# Sequence changes in a nanobody designed against a PilZ domain-containing protein

The target was a PilZ domain-containing protein from Leptospira.

Target sequence: MVNANSLFRDSFEYGDPSLQKRKNARIKVTLGAEISIKGKQEKHPVTILDIGTGGVALNSRTTMFEGDRIHLHMRINGKNLILETKIIRSSGKKVNGIFVGITDKHRIEIQEFIHGKFFGKEKKSN

Starting nanobody, numbered sequentially like the target: QLQLVESGGGLVQPGGSLRLSCEASGFTISDYITGWYRQAPGKQRELVAYIFEDGQAGYADSVKGRFTISRDNAKNTVYLQMNSLRPEDTAIYYCAKMQNISDSRLAEYWGKGTPVTVSS

Predicted starting complex, target first:
């Protein structure tokens, strides 16, 4: 007789969304930003709801679909960043995306922004 | 159920060293930002150090160069190596899970803490 627990366990592990998730942790924020859809010049306002070095969650009135490529235009630490972002989930106005091809420079900028949220914004003297 | 258990605190002389441990259960520490907070008597709890999922670390200016956060994923444990300890490091130290942090809440979960006293 086949072990029912073995089949049940395989089904759970295979279908468990948490086991498929490998992303950087994110911090919650409320940060105004803009997006542009790849290939178009028009910018649309969004709110960044959380951010990490791997991606963002956005509140957007502009409809975006899973698989879309956008440019996220944001200002952090007094610097303008433009990050290519792939949409991986969209539900209502909440949109989740991952950064595509993020550079070390931009990753460091995001890490410094997160550091500032943890310890308050710091400007290096001298 | 999530649980964080700190240990390794104690009494130490100025200039001494301690290593704190934090064993986590109910979640995998490498999936989250984790870190250490401290609360001195009569003061607010403050962040001391954190470690990203990819192993990069950040420190409060007051401890930079003296404290090192590290992680053993196989033991699901976070460490804080504290060197060159000073009386102002006296506090209860708390381990924390830090994903989903707002400006008014820096940590989601933390343990009961382990006391550290630095006194001659």
């Amino acid at each position: 007789m086949v072990n029912a627990n073995s089949l049940f366990r395989d089904s759970f592990e295979y279908g468990d969304p948490s086991l498929q998730k490998r992303k950087n942790a994110r911090i919650k924020v409320t940060l105004g930003a803009e997006i542009s859809i790849k290939g178009k010049q028009e910018k649309h306002p969004v709110t960044i709801l959380d951010i990490g070095t791997g991606g963002v969650a956005l509140n957007s009135r502009t409809t975006m679909f899973e698989g879309d490529r956008i440019h996220l235009h944001m200002r952090i630490n007094g610097k303008n960043l433009i990050l290519e972002t792939k949409i991986i989930r969209s539900s209502g106005k909440k949109v989740n995306g991952i950064f595509v091809g993020i550079t070390d420079k931009h990753r460091i900028e995001i890490q410094e922004f997160i550091h500032g949220k943890f310890f308050g914004k710091e400007k290096k003297s001298n | 159920q999530l649980q964080l258990v700190e240990s390794g605190g104690g009494l130490v002389q100025p200039g001494g060293s301690l290593r704190l441990s934090c064993e986590a259960s109910g979640f995998t520490i490498s999936d989250y930002i984790t870190g250490w907070y401290r609360q001195a008597p009569g003061k607010q709890r403050e962040l001391v150090a954190y470690i990203f999922e990819d192993g990069q670390a950040g420190y409060a200016d007051s401890v930079k160069g003296r404290f090192t956060i590290s992680r053993d994923n196989a033991k699901n444990t976070v460490y804080l190596q504290m060197n060159s300890l000073r009386p102002e490091d006296t506090a209860i130290y708390y381990c924390a899970k830090m994903q989903n942090i707002s400006d008014s809440r820096l940590a989601e979960y933390w343990g009961k803490g382990t006391p550290v006293t630095v006194s001659s």

Every structure and binding outcome below came from computation rather than experiment.

## Round 1: Y to W at position 50

Once Y to W at position 50 was introduced, the nanobody became a weaker predicted binder. The change enlarged an aromatic side chain in CDR2, but neither version could be placed reliably on the target, so contacts offered no explanation. The starting sequence remained the working design.

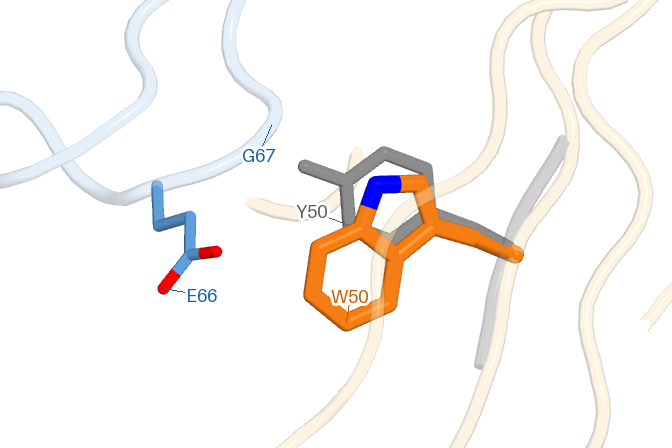
Y (gray) to W (orange) at binder position 50, overlaid, with target E66 and G67 in blue. Here and below, any dashes link polar atoms that lie close in one sampled model; a bond that most other predictions lack is treated as absent in the text.

## Round 2: Y to S at position 50, S to Q at 102, D to W at 103

The takeaway for these changes was that predicted binding deteriorated. They removed a ring from CDR2 and added bulk to CDR3. The binding mode stayed undefined, leaving the cause unknown, and all were dropped.

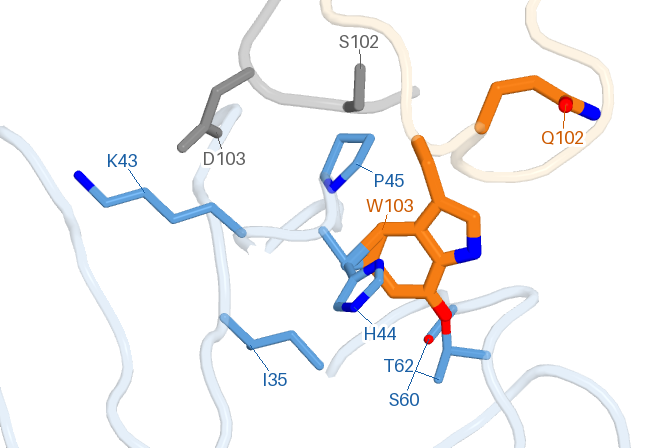
S to Q at position 102 and D to W at 103, overlaid, with target K43, H44 and P45.

## Round 3: S to P at position 102

When we introduced S to P at position 102, we saw tighter predicted binding. A credible binding mode emerged, with this CDR3 proline resting against target I27, K117 and F118. Proline restricts the backbone and offers a nonpolar ring, so it may have both shaped the loop and suited this largely hydrophobic patch. It entered the working design.

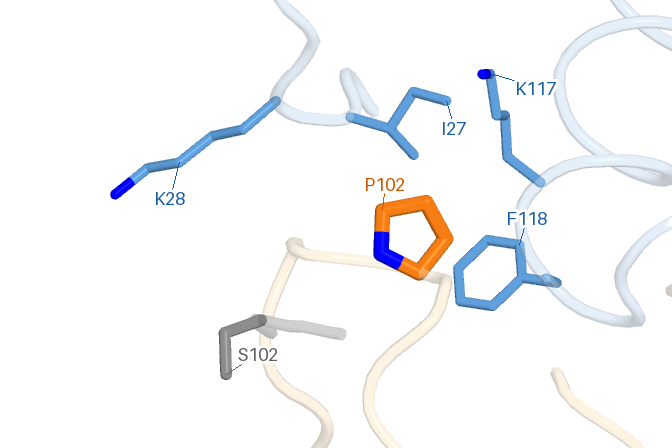
S to P at position 102, overlaid, with target I27, K28, K117 and F118.

## Round 4: G to Y at position 58, I to A at 101

In silico, this pair lowered affinity for the target. G58 in CDR2 had grazed target F119, and I101 in CDR3 had lain against target K28; the variant had no dependable placement. Crowding by tyrosine or lost packing with alanine could have been responsible. Neither change was kept.

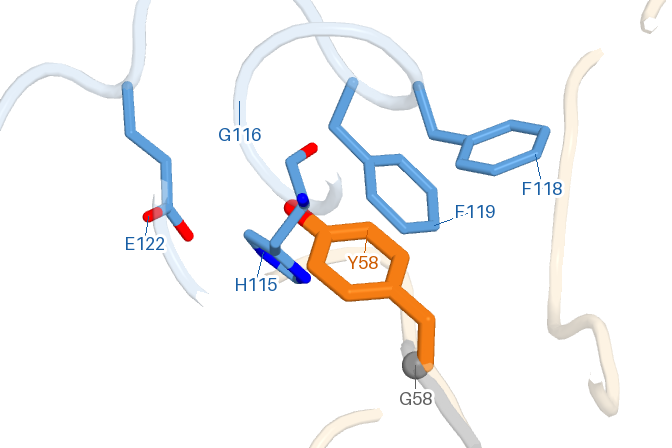
G to Y at position 58, overlaid, with target H115, F118 and F119.

## Round 5: E to N at position 53, N to F at 100

Once these changes were made, the nanobody was predicted to bind more weakly, and both were discarded. E53 had only brushed target A25, whereas N100 had packed against target K28 and shared a backbone-to-backbone hydrogen bond with it. The variant's placement was uncertain, perhaps because a bulky phenylalanine hindered that close approach.

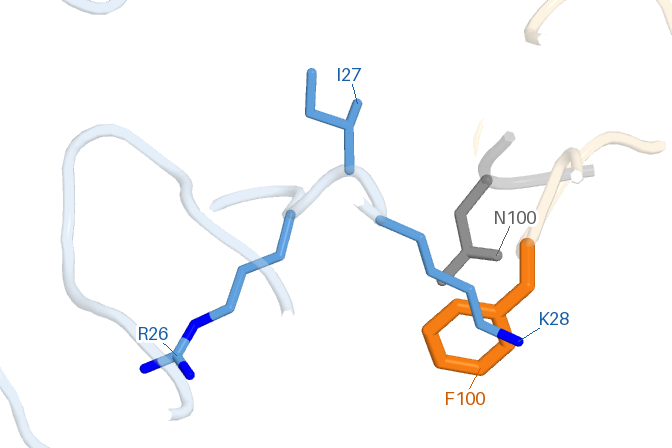
N to F at position 100, overlaid, with target R26, I27 and K28.

## Round 6: Y to L at position 50

The result for Y to L at position 50 was a large deterioration in predicted binding. Y50 had sat against target F118 and F119, and with leucine the defined binding mode disappeared. Leucine is also hydrophobic, so the reach and flat ring of tyrosine probably mattered, although the larger tryptophan had not helped the starting sequence. Y50 stayed.

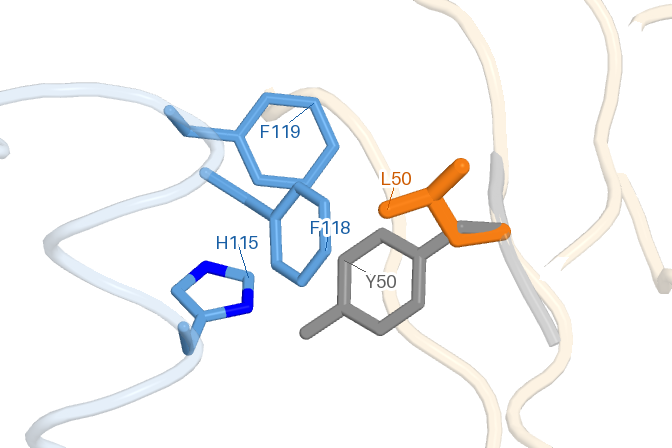
Y to L at position 50, overlaid, with target H115, F118 and F119.

## Round 7: Y to S at position 59, P to I at 102

Introducing this pair gave looser modelled binding, and it was set aside. Y59 had lightly touched target H115 and F119, while P102 had engaged target I27, K117 and F118. No reliable complex remained. That fitted a role for proline in loop shape, though the effect of losing Y59 could not be separated.

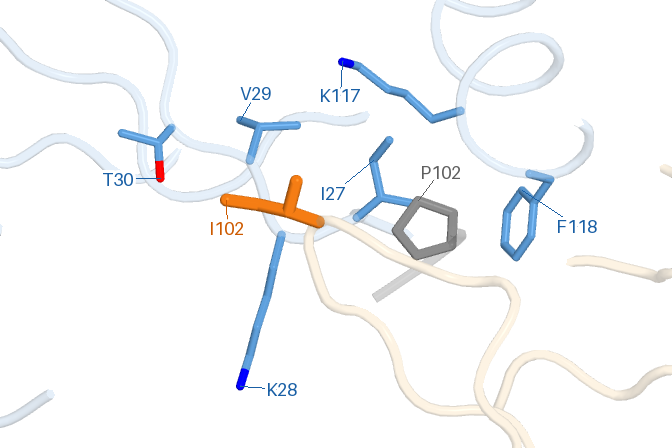
P to I at position 102, overlaid, with target I27, K117 and F118.

## Round 8: F to N at position 52, D to N at 54, D to G at 103

In silico, these changes sharply lowered affinity, and none was retained. F52 had nestled among target A25, I27, I114 and F118, D54 had met target N24, and D103 had skimmed target K117 and F118. The variant could not be positioned with confidence. A polar asparagine in the hydrophobic site of F52 was a plausible cause, but was not tested alone.

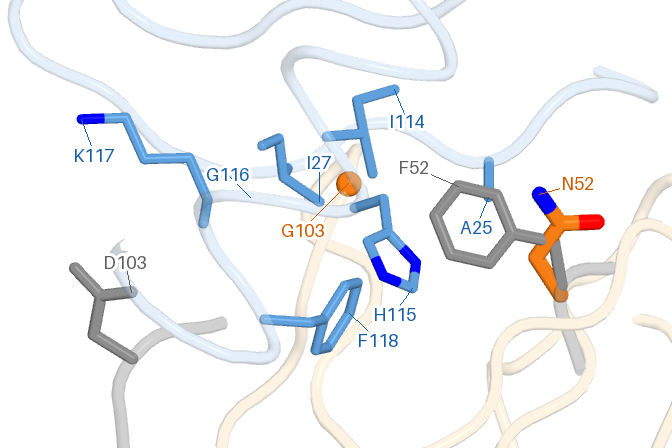
F to N at position 52 and D to G at 103, overlaid, with target A25, I27, I114 and F118.

## Round 9: D to Y at position 54, N to D at 100

With this pair in place, the nanobody became a weaker predicted binder. D54 had leaned on target N24 and N100 had paired with the backbone of target K28, but the variant lacked a trustworthy arrangement. Tyrosine may have been too large, and any attraction between aspartate and the target lysine apparently did not compensate. The working design was unchanged.

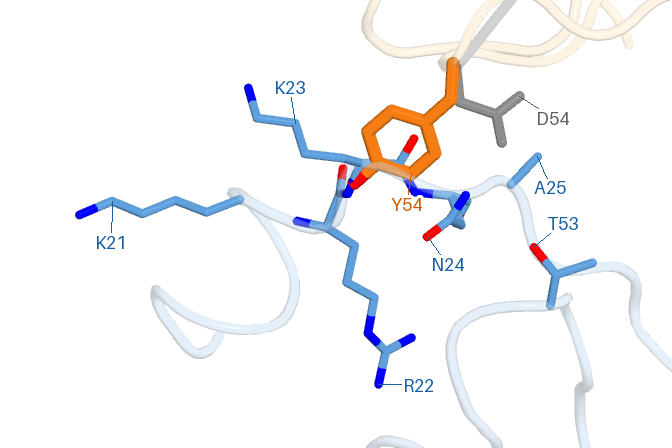
D to Y at position 54, overlaid, with target K23, N24 and A25.

## Round 10: I to V at position 33, Q to T at 56

The takeaway here was that computed binding deteriorated greatly, so both changes were dropped. I33 in CDR1 had made marginal contact with target F118, and Q56 in CDR2 had hydrogen-bonded to target Q111. With both shortened, no convincing complex was found. Threonine may have lacked the reach for that bond, though valine could also have contributed.

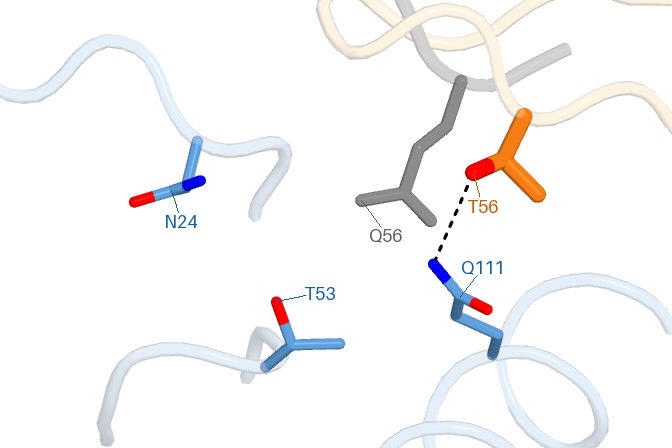
Q to T at position 56, with target N24, T53 and Q111.

## Round 11: Q to N at position 56, D to N at 103

When we introduced these changes, predicted binding tightened, and both were carried forward. N56 preserved the hydrogen bond to target Q111 and also packed against it, while N103 gave up the faint contact of D103 with target K117 and F118.

The nanobody shifted. Y50 gained packing and a hydrogen bond with target H115, F52 moved from target A25 and F118 to Q111, and D54 left target N24. The shorter amide at 56 may have favored this arrangement, but neither change was isolated.

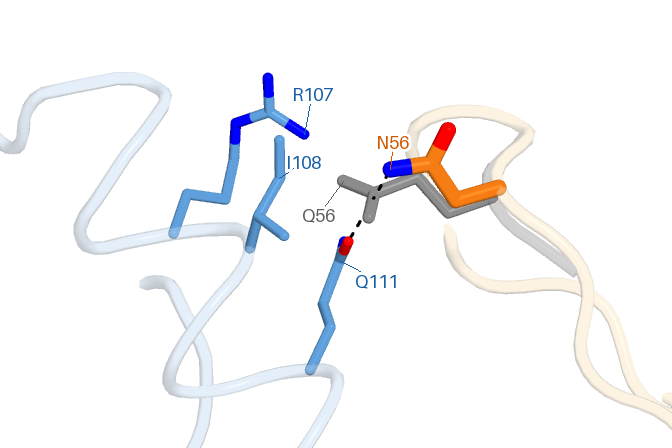
Q to N at position 56, overlaid, with target R107, I108 and Q111.

## Round 12: M to I at position 98, R to P at 105, L to E at 106

In silico, these CDR3 changes raised affinity, and they joined the working design. The nanobody adopted a different orientation, with I98 contacting target F118 as methionine had. R105 had held no stable contact, whereas P105 lay against target I27, K117 and F118. Position 106 had no lasting partner in either form. Replacing a positive charge with a nonpolar ring beside a target lysine may have helped, although the gain belonged to the set.

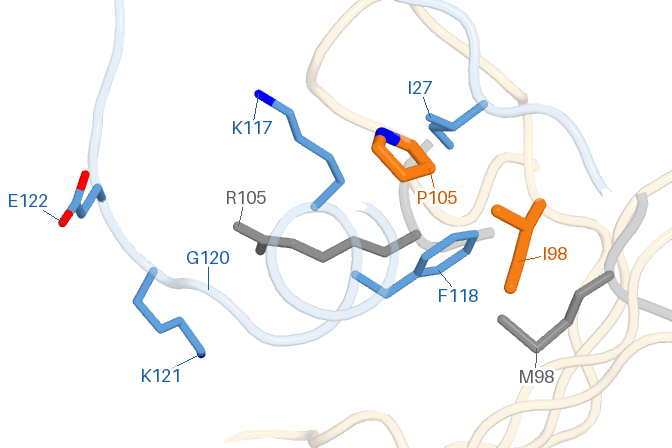
M to I at position 98 and R to P at 105, with target I27, K117 and F118.

## Round 13: Y to L at position 50, D to V at 54

Once this pair was introduced, the nanobody became a far weaker predicted binder. In the working design, Y50 lay against target F118 and F119, and D54 packed against target N24 and A25 while hydrogen-bonding to their backbone. The variant had no clear binding mode. Valine's side chain cannot form those bonds, but leucine alone had already been costly, so valine's share was unclear. Neither was kept.

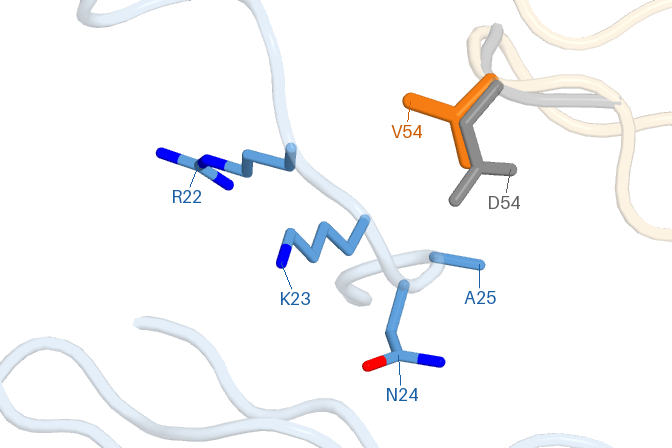
D to V at position 54, overlaid, with target K23, N24 and A25.

## Round 14: Y to A at position 59, I to W at 98, P to Y at 105

The result for these changes was poorer predicted binding, and they were discarded. The nanobody reoriented, yet A59 still grazed target H115 and F119, and W98 still met target F118. Y105, however, lost proline's hold on target I27, K117 and F118. That loss, or the bulk of tryptophan, may have caused the decline.

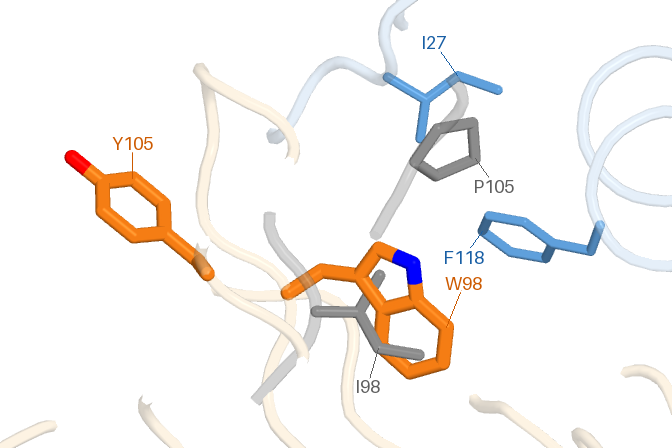
I to W at position 98 and P to Y at 105, overlaid, with target I27 and F118.

## Round 15: N to T at position 100, N to D at 103

On introducing this pair, we saw looser modelled binding, so both asparagines stayed. In a shifted complex, T100 kept its packing and hydrogen bond with target K28 and added contact with target I27, but lost the bond to the backbone of target R26. D103 retained the contacts of N103 with target K28, V29 and T30, adding packing and a salt bridge with target K117. The lost backbone bond may have outweighed that new charge pair.

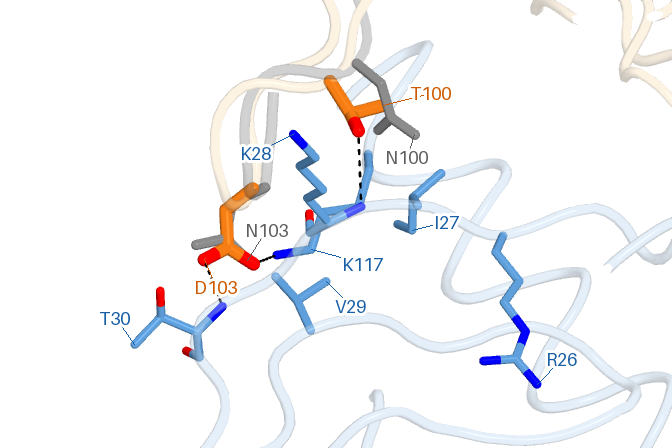
N to T at position 100 and N to D at 103, with target R26, K28, T30 and K117.

## Round 16: F to L at position 52, S to G at 104

In silico, these changes raised affinity, and both were adopted. F52 had contacted target A25, R26, I114 and F118, of which L52 kept A25 and F118. Neither residue at 104 engaged the target steadily, and N103 lost its backbone pairing with target K28 and its contact with target V29. The contacts therefore did not explain the gain.

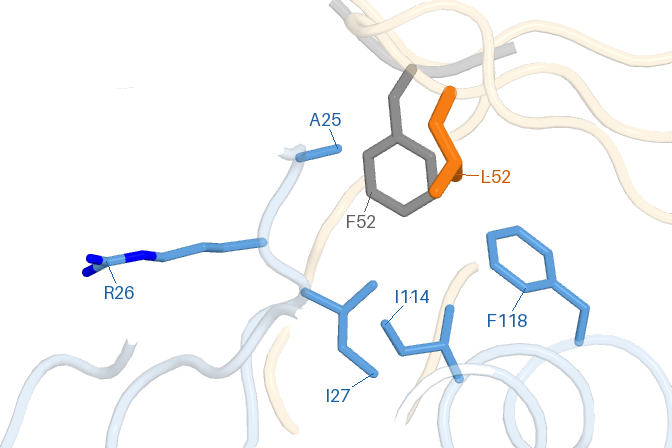
F to L at position 52, with target A25, R26, I114 and F118.

## The resulting design

The design from round 16 was the best overall, with far better predicted binding than the start and a moderately confident interface. It carried the new residues L52, N56, I98, P102, N103, G104, P105 and E106.

Final sequence: QLQLVESGGGLVQPGGSLRLSCEASGFTISDYITGWYRQAPGKQRELVAYILEDGNAGYADSVKGRFTISRDNAKNTVYLQMNSLRPEDTAIYYCAKIQNIPNGPEAEYWGKGTPVTVSS

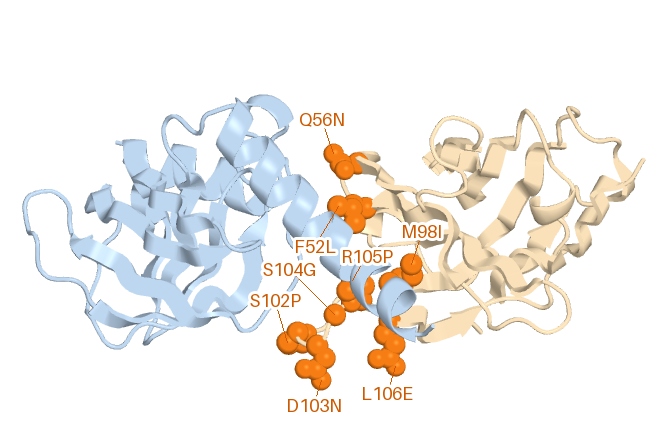
The whole final complex, with the target pale blue, the binder pale orange and side chains that differ from the start as orange spheres.

## What the predictions favored

The predictions favored a nonpolar surface around target F118, built from binder I33, L47, Y50, L52, I98 and P105. Binder L47, Y50 and A60 also covered target F119. Single changes supported tyrosine at 50 and proline at 102, which finally rested on target K28. Support for proline at 105 and a hydrophobic residue at 52 came only from combined changes.

Along the target's N24 to K28 loop, the models favored short polar side chains that bonded to backbone: binder D54 to target A25, and binder N100 to target R26 and K28. Binder D61 added a salt bridge to target K123.

The predictions argued against leucine or tryptophan at binder position 50. Less certainly, because other changes accompanied them, they disfavored asparagine at 52, large aromatics at 98 and 105, and replacing D54, N100 or P102.